# Nanobody mutations against a DUF736 domain-containing protein

A phenylalanine on a strand of the target, a DUF736 domain-containing protein, offers its aromatic ring between loops bearing acidic side chains. The binder facing this site is a nanobody.

Target sequence: MHLGTFTRTENGFFGQITSFLMADDLAIIPNENRTSENAPDYRVLRGLDDDGTDVGCAWARQGERIGLWLAVMIDDPLFVRPLRVRLMPDRDSADSFRLVWNRPEWRHGPH

Starting nanobody: QVQLVESGGGLVQPGGSLRLSCAASGFYFMFHGMNWVRQPPGKGLEWVSGISDGGRRTVYADSVEGRFTIIRDNDKKMVYLQMTSLKTEDTAVYYCAKDQKPGGGFELENLEHEGQGTQVTVSS

In silico complex, binder last:
Amino acid sequence: MHLGTFTRTENGFFGQITSFLMADDLAIIPNENRTSENAPDYRVLRGLDDDGTDVGCAWARQGERIGLWLAVMIDDPLFVRPLRVRLMPDRDSADSFRLVWNRPEWRHGPH
Amino acid sequence: QVQLVESGGGLVQPGGSLRLSCAASGFYFMFHGMNWVRQPPGKGLEWVSGISDGGRRTVYADSVEGRFTIIRDNDKKMVYLQMTSLKTEDTAVYYCAKDQKPGGGFELENLEHEGQGTQVTVSS
């Protein structure tokens, strides 16, 4: 499921998330407060301008064929679980990215 | 709401200098290229200069290259146009414009200007 198109700029990634219940501008900016190697590489902001609300984070990943992509997590107290989405490079240009979501497959362990 | 407020215009003699300022609000300033456009008396808008969202790319119209410098300050949400060696043909109302293309496309048809502009008059 495609949730929106984002543009990579000098300052990060900017675009919109759009679904049946959501339509917001999102900014994905570098996380300057990284304190460990497991810390997120990016912050995810939502809002009407540069004073946006921190709504999530992202980690940079390197695909063998596709290059850079982001593992994005967005969370809200009203969500049953965090929204986990992928920001994938688009074929149309080097600066175009698609936000994609798949419903998680839940597995029971042996027990 | 996008808001762009231009200032710093005035009356100067040929060869003079001015610095225009633009205060921006109501959008993600750090993700948009910013531009200066101008409207000479009795003419349409013409593009003057652009700067990318991070400031790494600056572009100028041939008529102003080497005389004008575009600068941005993302912390203060400001754009500046430093003008030197002014000529009478630089007389115009100058507008600050948000680039609709994230990062900056620097094409007149993709620019949004909301301000009243600032008058620059170059005459002896």

Every structure here, like every gain, loss or tie, is computed rather than measured. Numbering is sequential along each chain, with no antibody scheme. Each round mutates the template, the best nanobody so far, and is compared with it. CDR1, CDR2 and CDR3 are the nanobody's binding loops.

## Arg57Trp

Problem: What does Arg57Trp do in CDR2?

Solution: The ranking holds about level, and the template stays. Arginine only grazes target Glu10, and tryptophan finds no steady partner. Binder Gly55 loses its backbone hydrogen bond to that glutamate without evident cost.

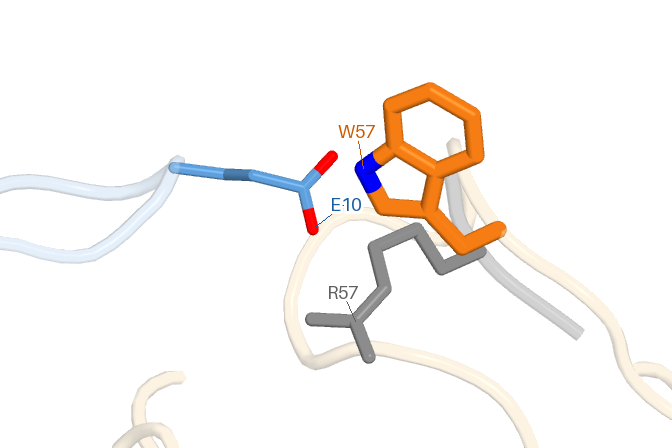
Arg57Trp beside target Glu10, with the old side chain gray, the new one orange and target residues blue. These views use one predicted model apiece and draw its polar contacts as dashes; a bond that most other predictions lack is treated as absent in the text.

## Phe29Met

Problem: How does Phe29Met, replacing a CDR1 ring with a flexible chain, fare?

Solution: It is a predicted loss and is dropped. Both side chains merely brush target Asp50, so contacts do not explain it. The ring may support the loop's shape.

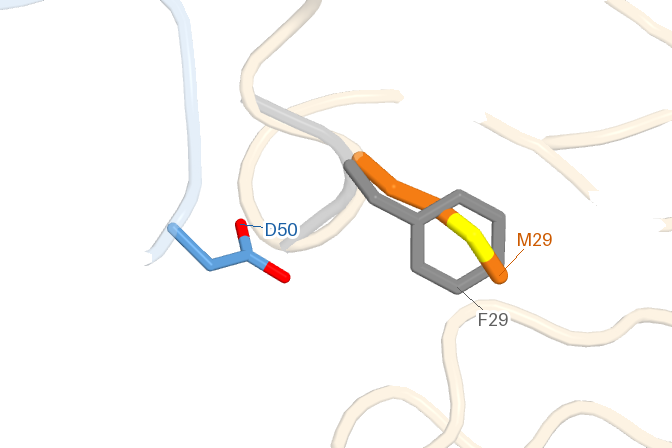
Phe29Met beside target Asp50.

## Gly54Trp

Problem: What follows from Gly54Trp in CDR2?

Solution: The variant ranks far lower and is discarded. Glycine's backbone hydrogen-bonds to target Glu10, whereas the tryptophan variant cannot be placed reliably. This turn may need glycine's small size or backbone freedom.

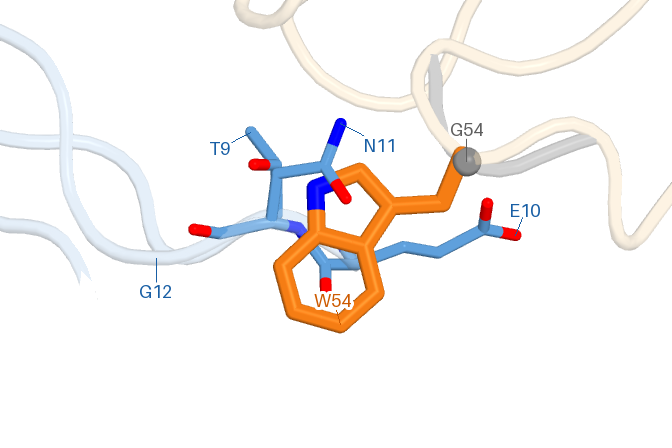
Gly54Trp laid onto the template's pose, with target Thr9, Glu10, Asn11 and Gly12.

## Phe27Met + Pro102Arg

Problem: How do Phe27Met in CDR1 and Pro102Arg in CDR3 fare together?

Solution: They bring a large predicted loss, and neither is kept. In the template, binder Phe27 skims target Leu48, Asp49 and Asp50, while the proline rests against target Thr7 and Phe14. The variant's placement is uncertain, and the blame cannot be divided.

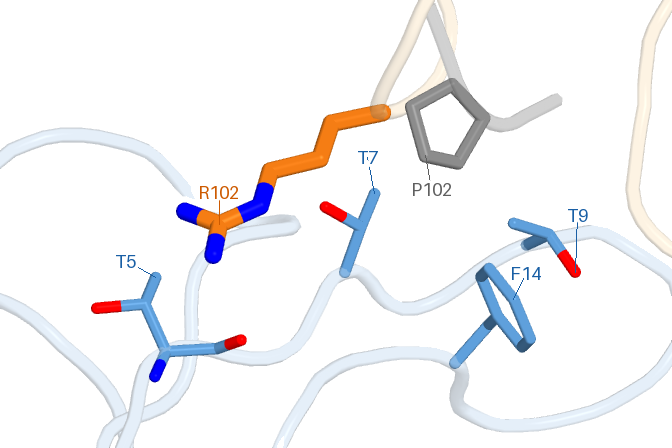
Pro102Arg laid onto the template's pose, with target Thr7, Thr9 and Phe14.

## Met30Arg

Problem: Does adding a positive charge to CDR1 through Met30Arg matter?

Solution: The predicted effect is neutral, so methionine stays. Arginine keeps the backbone hydrogen bond to target Asn11 and the packing against target Ile29, and adds a salt bridge to target Asp50. That bridge may only repay the cost of taking charges out of water.

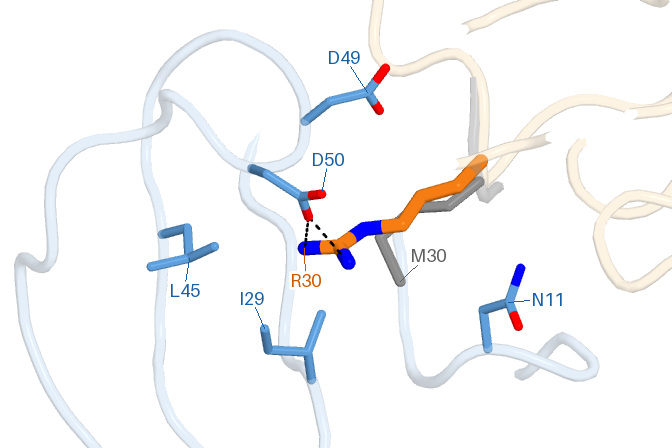
Met30Arg with target Asn11, Ile29 and Asp50.

## Phe27Val

Problem: Where does Phe27Val, shrinking a CDR1 side chain, rank?

Solution: It roughly ties with the template, which stays. Where phenylalanine made glancing contact, valine forms a backbone-to-backbone hydrogen bond with target Asp49 and lies against target Asp51 and Gly52. Binder Arg56 loses its backbone bond to target Glu10, so contacts shift without net benefit.

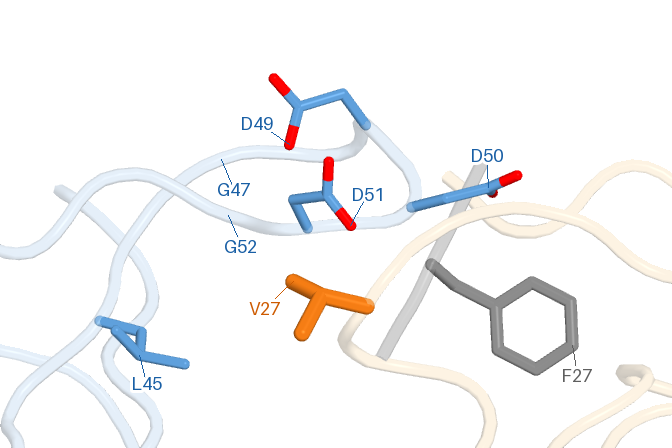
Phe27Val, with the old binder laid onto the new pose, near target Asp49, Asp51 and Gly52.

## Phe29Val + Pro102Phe

Problem: What happens with Phe29Val in CDR1 plus Pro102Phe in CDR3?

Solution: The pair is expected to hurt badly and is rejected. It replaces a ring that grazes target Asp50 and a proline seated on target Thr7 and Phe14, leaving no dependable binding model. Either mutation could reshape its loop, but this round isolates neither.

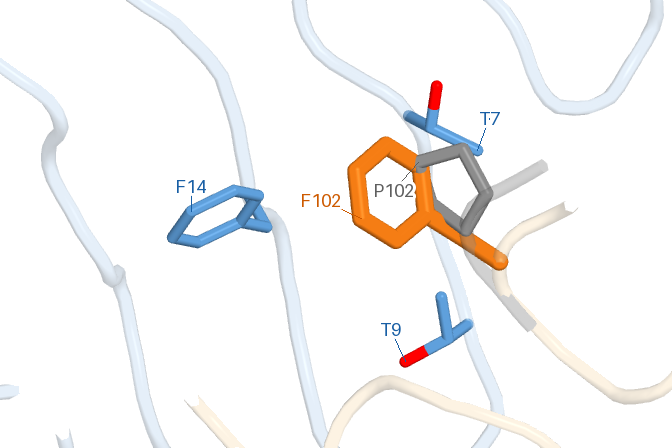
Pro102Phe with target Thr7, Thr9 and Phe14.

## Asp53Tyr

Problem: What is the effect of Asp53Tyr, which removes a CDR2 charge?

Solution: A large loss is predicted, so aspartate stays. Although close to the like charge of target Glu10, it hydrogen-bonds to target Thr9 and Asn11. Tyrosine yields no trustworthy placement, suggesting that this compact polar fit outweighs any repulsion.

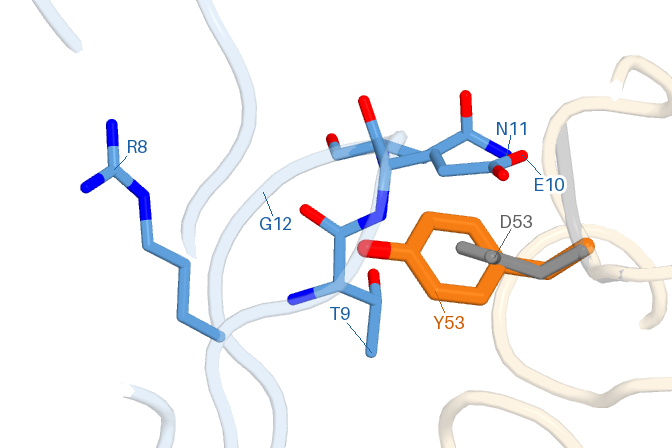
Asp53Tyr laid onto the template's pose, with target Thr9, Glu10 and Asn11.

## Tyr28Phe

Problem: What comes of deleting a CDR1 hydroxyl with Tyr28Phe?

Solution: The variant ranks higher and becomes the template. Tyrosine lies against target Phe14, Ala27, Gly47, Asp49 and Asp50, hydrogen-bonding to the target backbone at Gly47 and Asp49. Phenylalanine gives up those bonds but extends the packing to target Leu45 and Leu48. This partly nonpolar patch may accommodate the hydroxyl poorly.

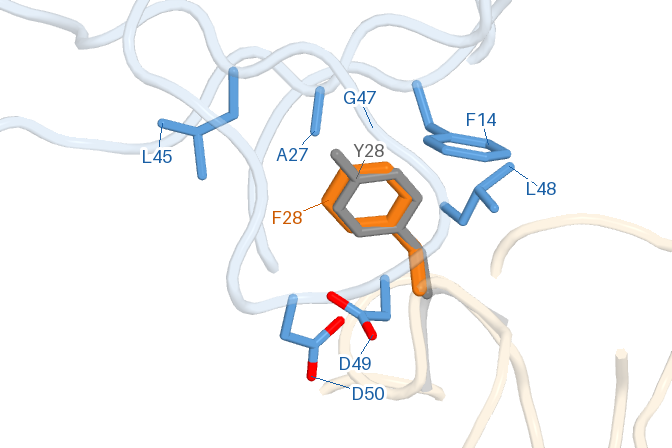
Tyr28Phe with target Phe14, Ala27, Leu45, Gly47, Leu48 and Asp49.

## Phe31Leu

Problem: How does Phe31Leu in CDR1 compare?

Solution: It ranks about the same and is not adopted. Leucine retains contact with target Asn11, Gly12, Phe14, Ala27 and Ile29, but not Thr9 or Phe13. Binder His32 settles against target Phe14, perhaps compensating.

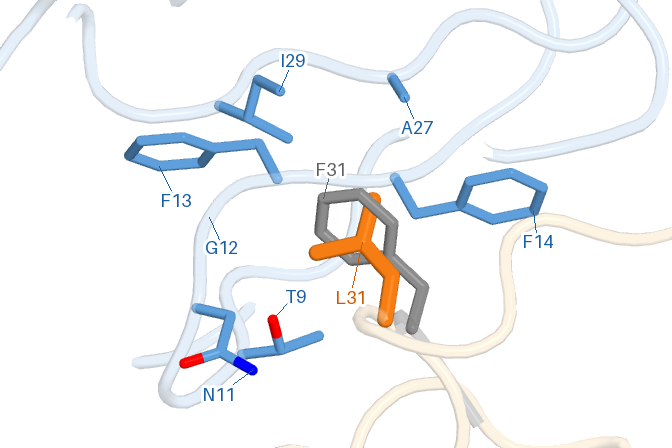
Phe31Leu with target Thr9, Phe13, Phe14, Ala27 and Ile29.

## Phe28Ala

Problem: What if Phe28Ala cuts this CDR1 side chain to a methyl group?

Solution: Little change is predicted, and phenylalanine stays. Of the ring's broad contacts, alanine keeps only target Phe14. The contacts do not explain this tie, which cautions against crediting the Tyr28Phe gain to extra packing.

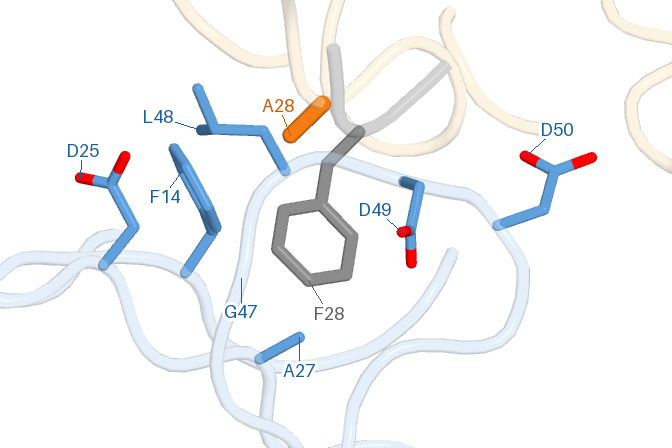
Phe28Ala with target Phe14, Ala27, Gly47 and Leu48.

## Ser52Gly

Problem: How does the design respond to Ser52Gly in CDR2?

Solution: It ranks far lower, so serine is retained. Serine hydrogen-bonds to target Glu10, while the glycine variant has no convincing position on the target. The missing hydroxyl, a looser loop, or both may be responsible.

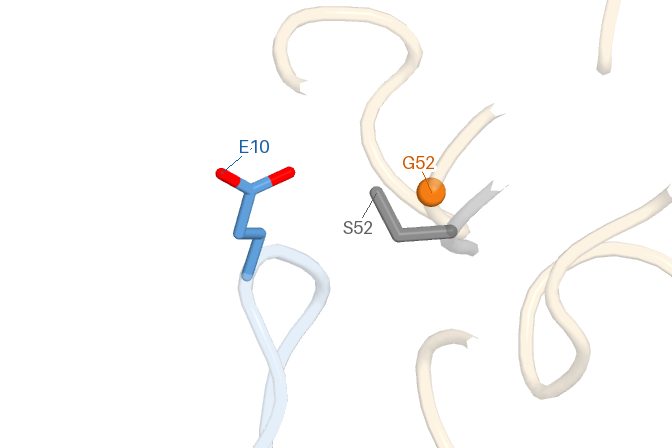
Ser52Gly beside target Glu10.

## Arg57Gly

Problem: What does removing a CDR2 side chain with Arg57Gly do?

Solution: It is expected to hurt and is dropped. Arginine's faint contact with target Glu10 disappears, as do the backbone bonds from binder Gly55 and Arg56 to that glutamate. Binder Pro102 leaves target Thr7, though binder Asp53 gains a hydrogen bond to target Asn11. Since tryptophan is tolerated here, glycine may make the loop too flexible.

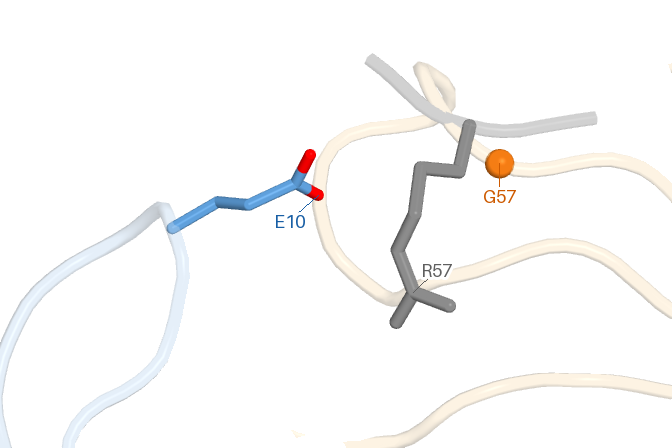
Arg57Gly beside target Glu10.

## Arg56His

Problem: Does Arg56His in CDR2 move the ranking?

Solution: Not appreciably, so the template stands. Histidine still leans on target Glu10 but lacks arginine's backbone hydrogen bond to it, while binder Asp53 gains a bond to target Asn11. Arginine's charge appears dispensable.

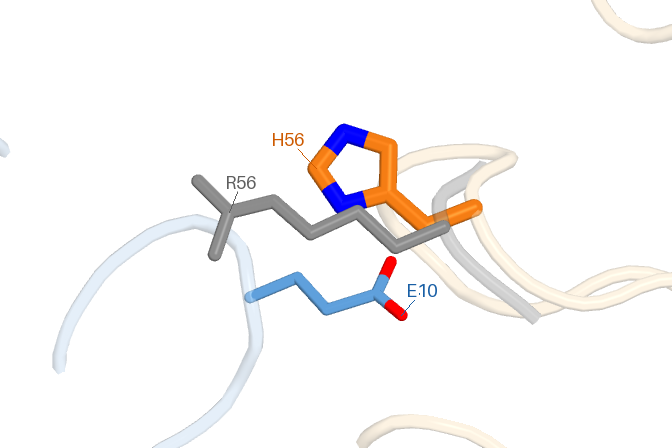
Arg56His beside target Glu10.

## His32Phe

Problem: What results from exchanging CDR1 rings with His32Phe?

Solution: This is a predicted gain and is carried forward. Histidine hardly reaches target Phe14, whereas phenylalanine packs against it, plausibly a better match for a nonpolar ring. Binder Phe29 and Met30 also gain backbone hydrogen bonds to target Asp49, while binder Lys77 loses a salt bridge to target Asp51.

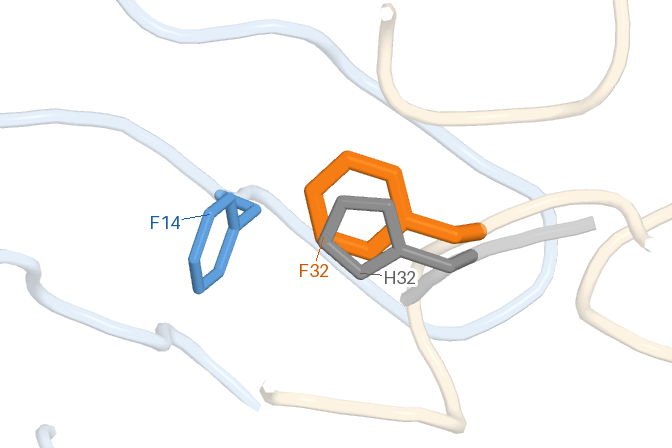
His32Phe beside target Phe14.

## Asp53Leu

Problem: How does Asp53Leu, a nonpolar replacement of similar shape in CDR2, fare?

Solution: It ranks far lower and is discarded. Leucine's side chain cannot reproduce aspartate's hydrogen bonds to target Thr9 and Asn11, and no reliable complex emerges. Alongside Asp53Tyr, this suggests that polar chemistry matters here, beyond size alone.

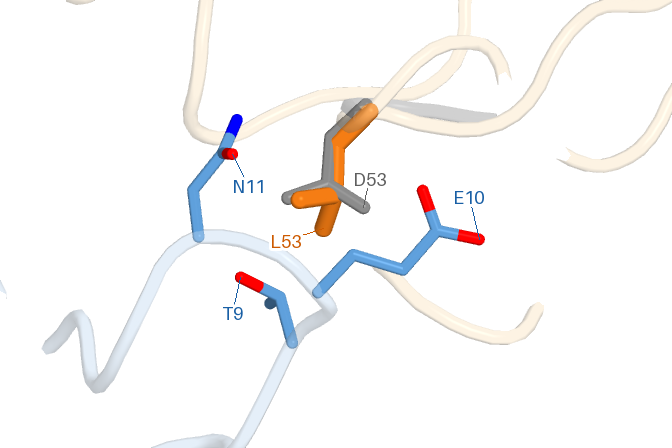
Asp53Leu laid onto the template's pose, with target Thr9, Glu10 and Asn11.

## Phe28Trp + Arg56Gly

Problem: What do Phe28Trp in CDR1 and Arg56Gly in CDR2 do together?

Solution: They are expected to help, and both enter the template. Tryptophan keeps packing with target Phe14, Ala27, Leu45 and Asp49, trades target Leu48 for Asp50 and Gly52, and hydrogen-bonds to the backbone of target Gly47. Glycine loses arginine's packing against target Glu10 but preserves the backbone bond. Binder Phe29 and Met30 lose their bonds to target Asp49. A broad ring with a hydrogen-bond donor may suit this patch, but neither mutation can be credited alone.

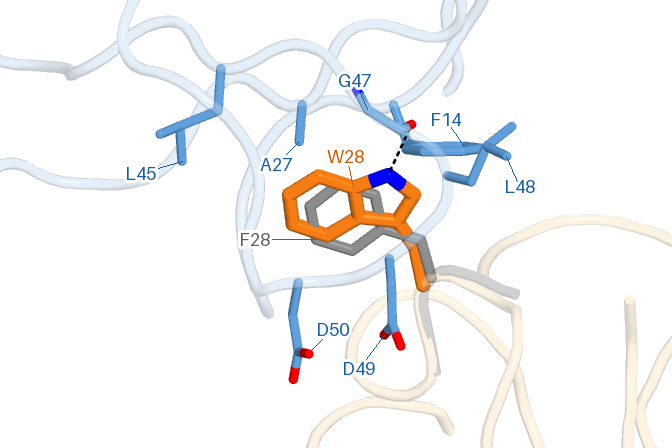
Phe28Trp with target Phe14, Ala27, Leu45, Gly47, Asp49 and Asp50.

## Gly55Tyr

Problem: Where does Gly55Tyr in CDR2 leave the design?

Solution: The predicted loss is large, so glycine stays. It only brushes target Glu10, yet the tyrosine variant cannot be positioned with confidence. So faint a contact explains little; the turn's geometry may depend on glycine.

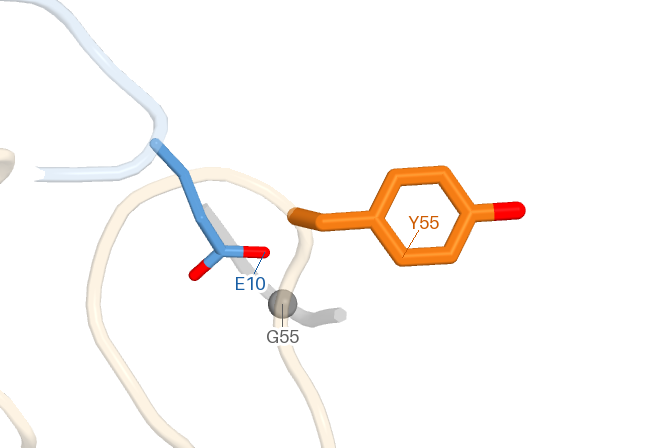
Gly55Tyr laid onto the template's pose, beside target Glu10.

## Phe31Val

Problem: What is the outcome of Phe31Val in CDR1?

Solution: It is expected to hurt greatly and is rejected. Phenylalanine spans target Thr9, Asn11, Gly12, Phe13, Phe14, Ala27 and Ile29, of which valine reaches only Phe14. Binder Trp28, Met30 and Phe32 also lose packing contacts. Given leucine's tie, valine is probably too short to fill this space.

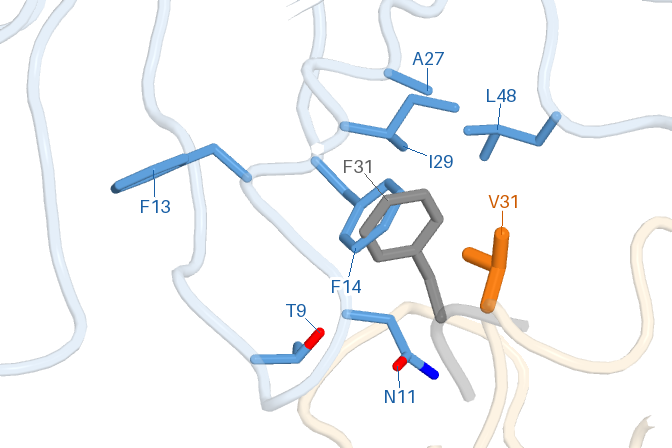
Phe31Val with target Thr9, Asn11, Phe13, Phe14, Ala27 and Ile29.

## Tyr28Trp + His32Phe + Arg56Gly

The best design carries these mutations relative to the start. It ranks far higher than the starting nanobody, and its interface is predicted with confidence.

Final nanobody: QVQLVESGGGLVQPGGSLRLSCAASGFWFMFFGMNWVRQPPGKGLEWVSGISDGGGRTVYADSVEGRFTIIRDNDKKMVYLQMTSLKTEDTAVYYCAKDQKPGGGFELENLEHEGQGTQVTVSS

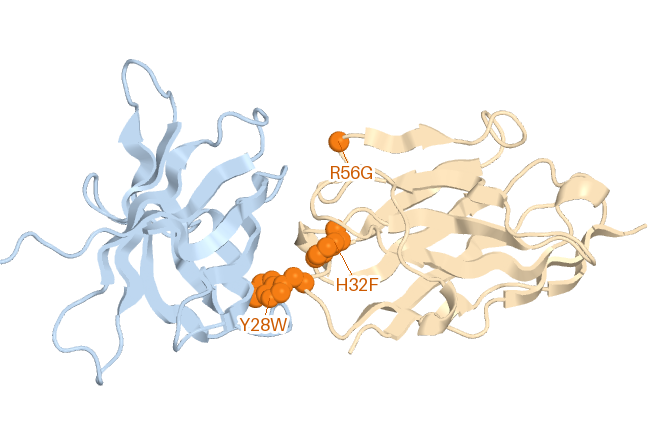
The final complex, with the target pale blue, the binder pale orange and side chains that differ from the start as orange spheres.

## What this target wants

The predictions favor nonpolar side chains around target Phe14: phenylalanine or leucine at binder position 31, and phenylalanine at 32. Binder position 28 is more permissive, with phenylalanine outranking tyrosine, alanine matching phenylalanine, and tryptophan doing best in combination with Gly56.

Against target Thr9, Glu10 and Asn11, they favor a compact, hydrogen-bonding CDR2 with Ser52, Asp53, Gly54 and Gly55. Binder Phe29 and Pro102 are also best kept, though the evidence for proline comes only from paired mutations.

In the binder, the predictions argue against bulky rings at 54 or 55, glycine at 52 or 57, leucine or tyrosine at 53, and valine at 31. An added salt bridge from position 30 brings no predicted gain.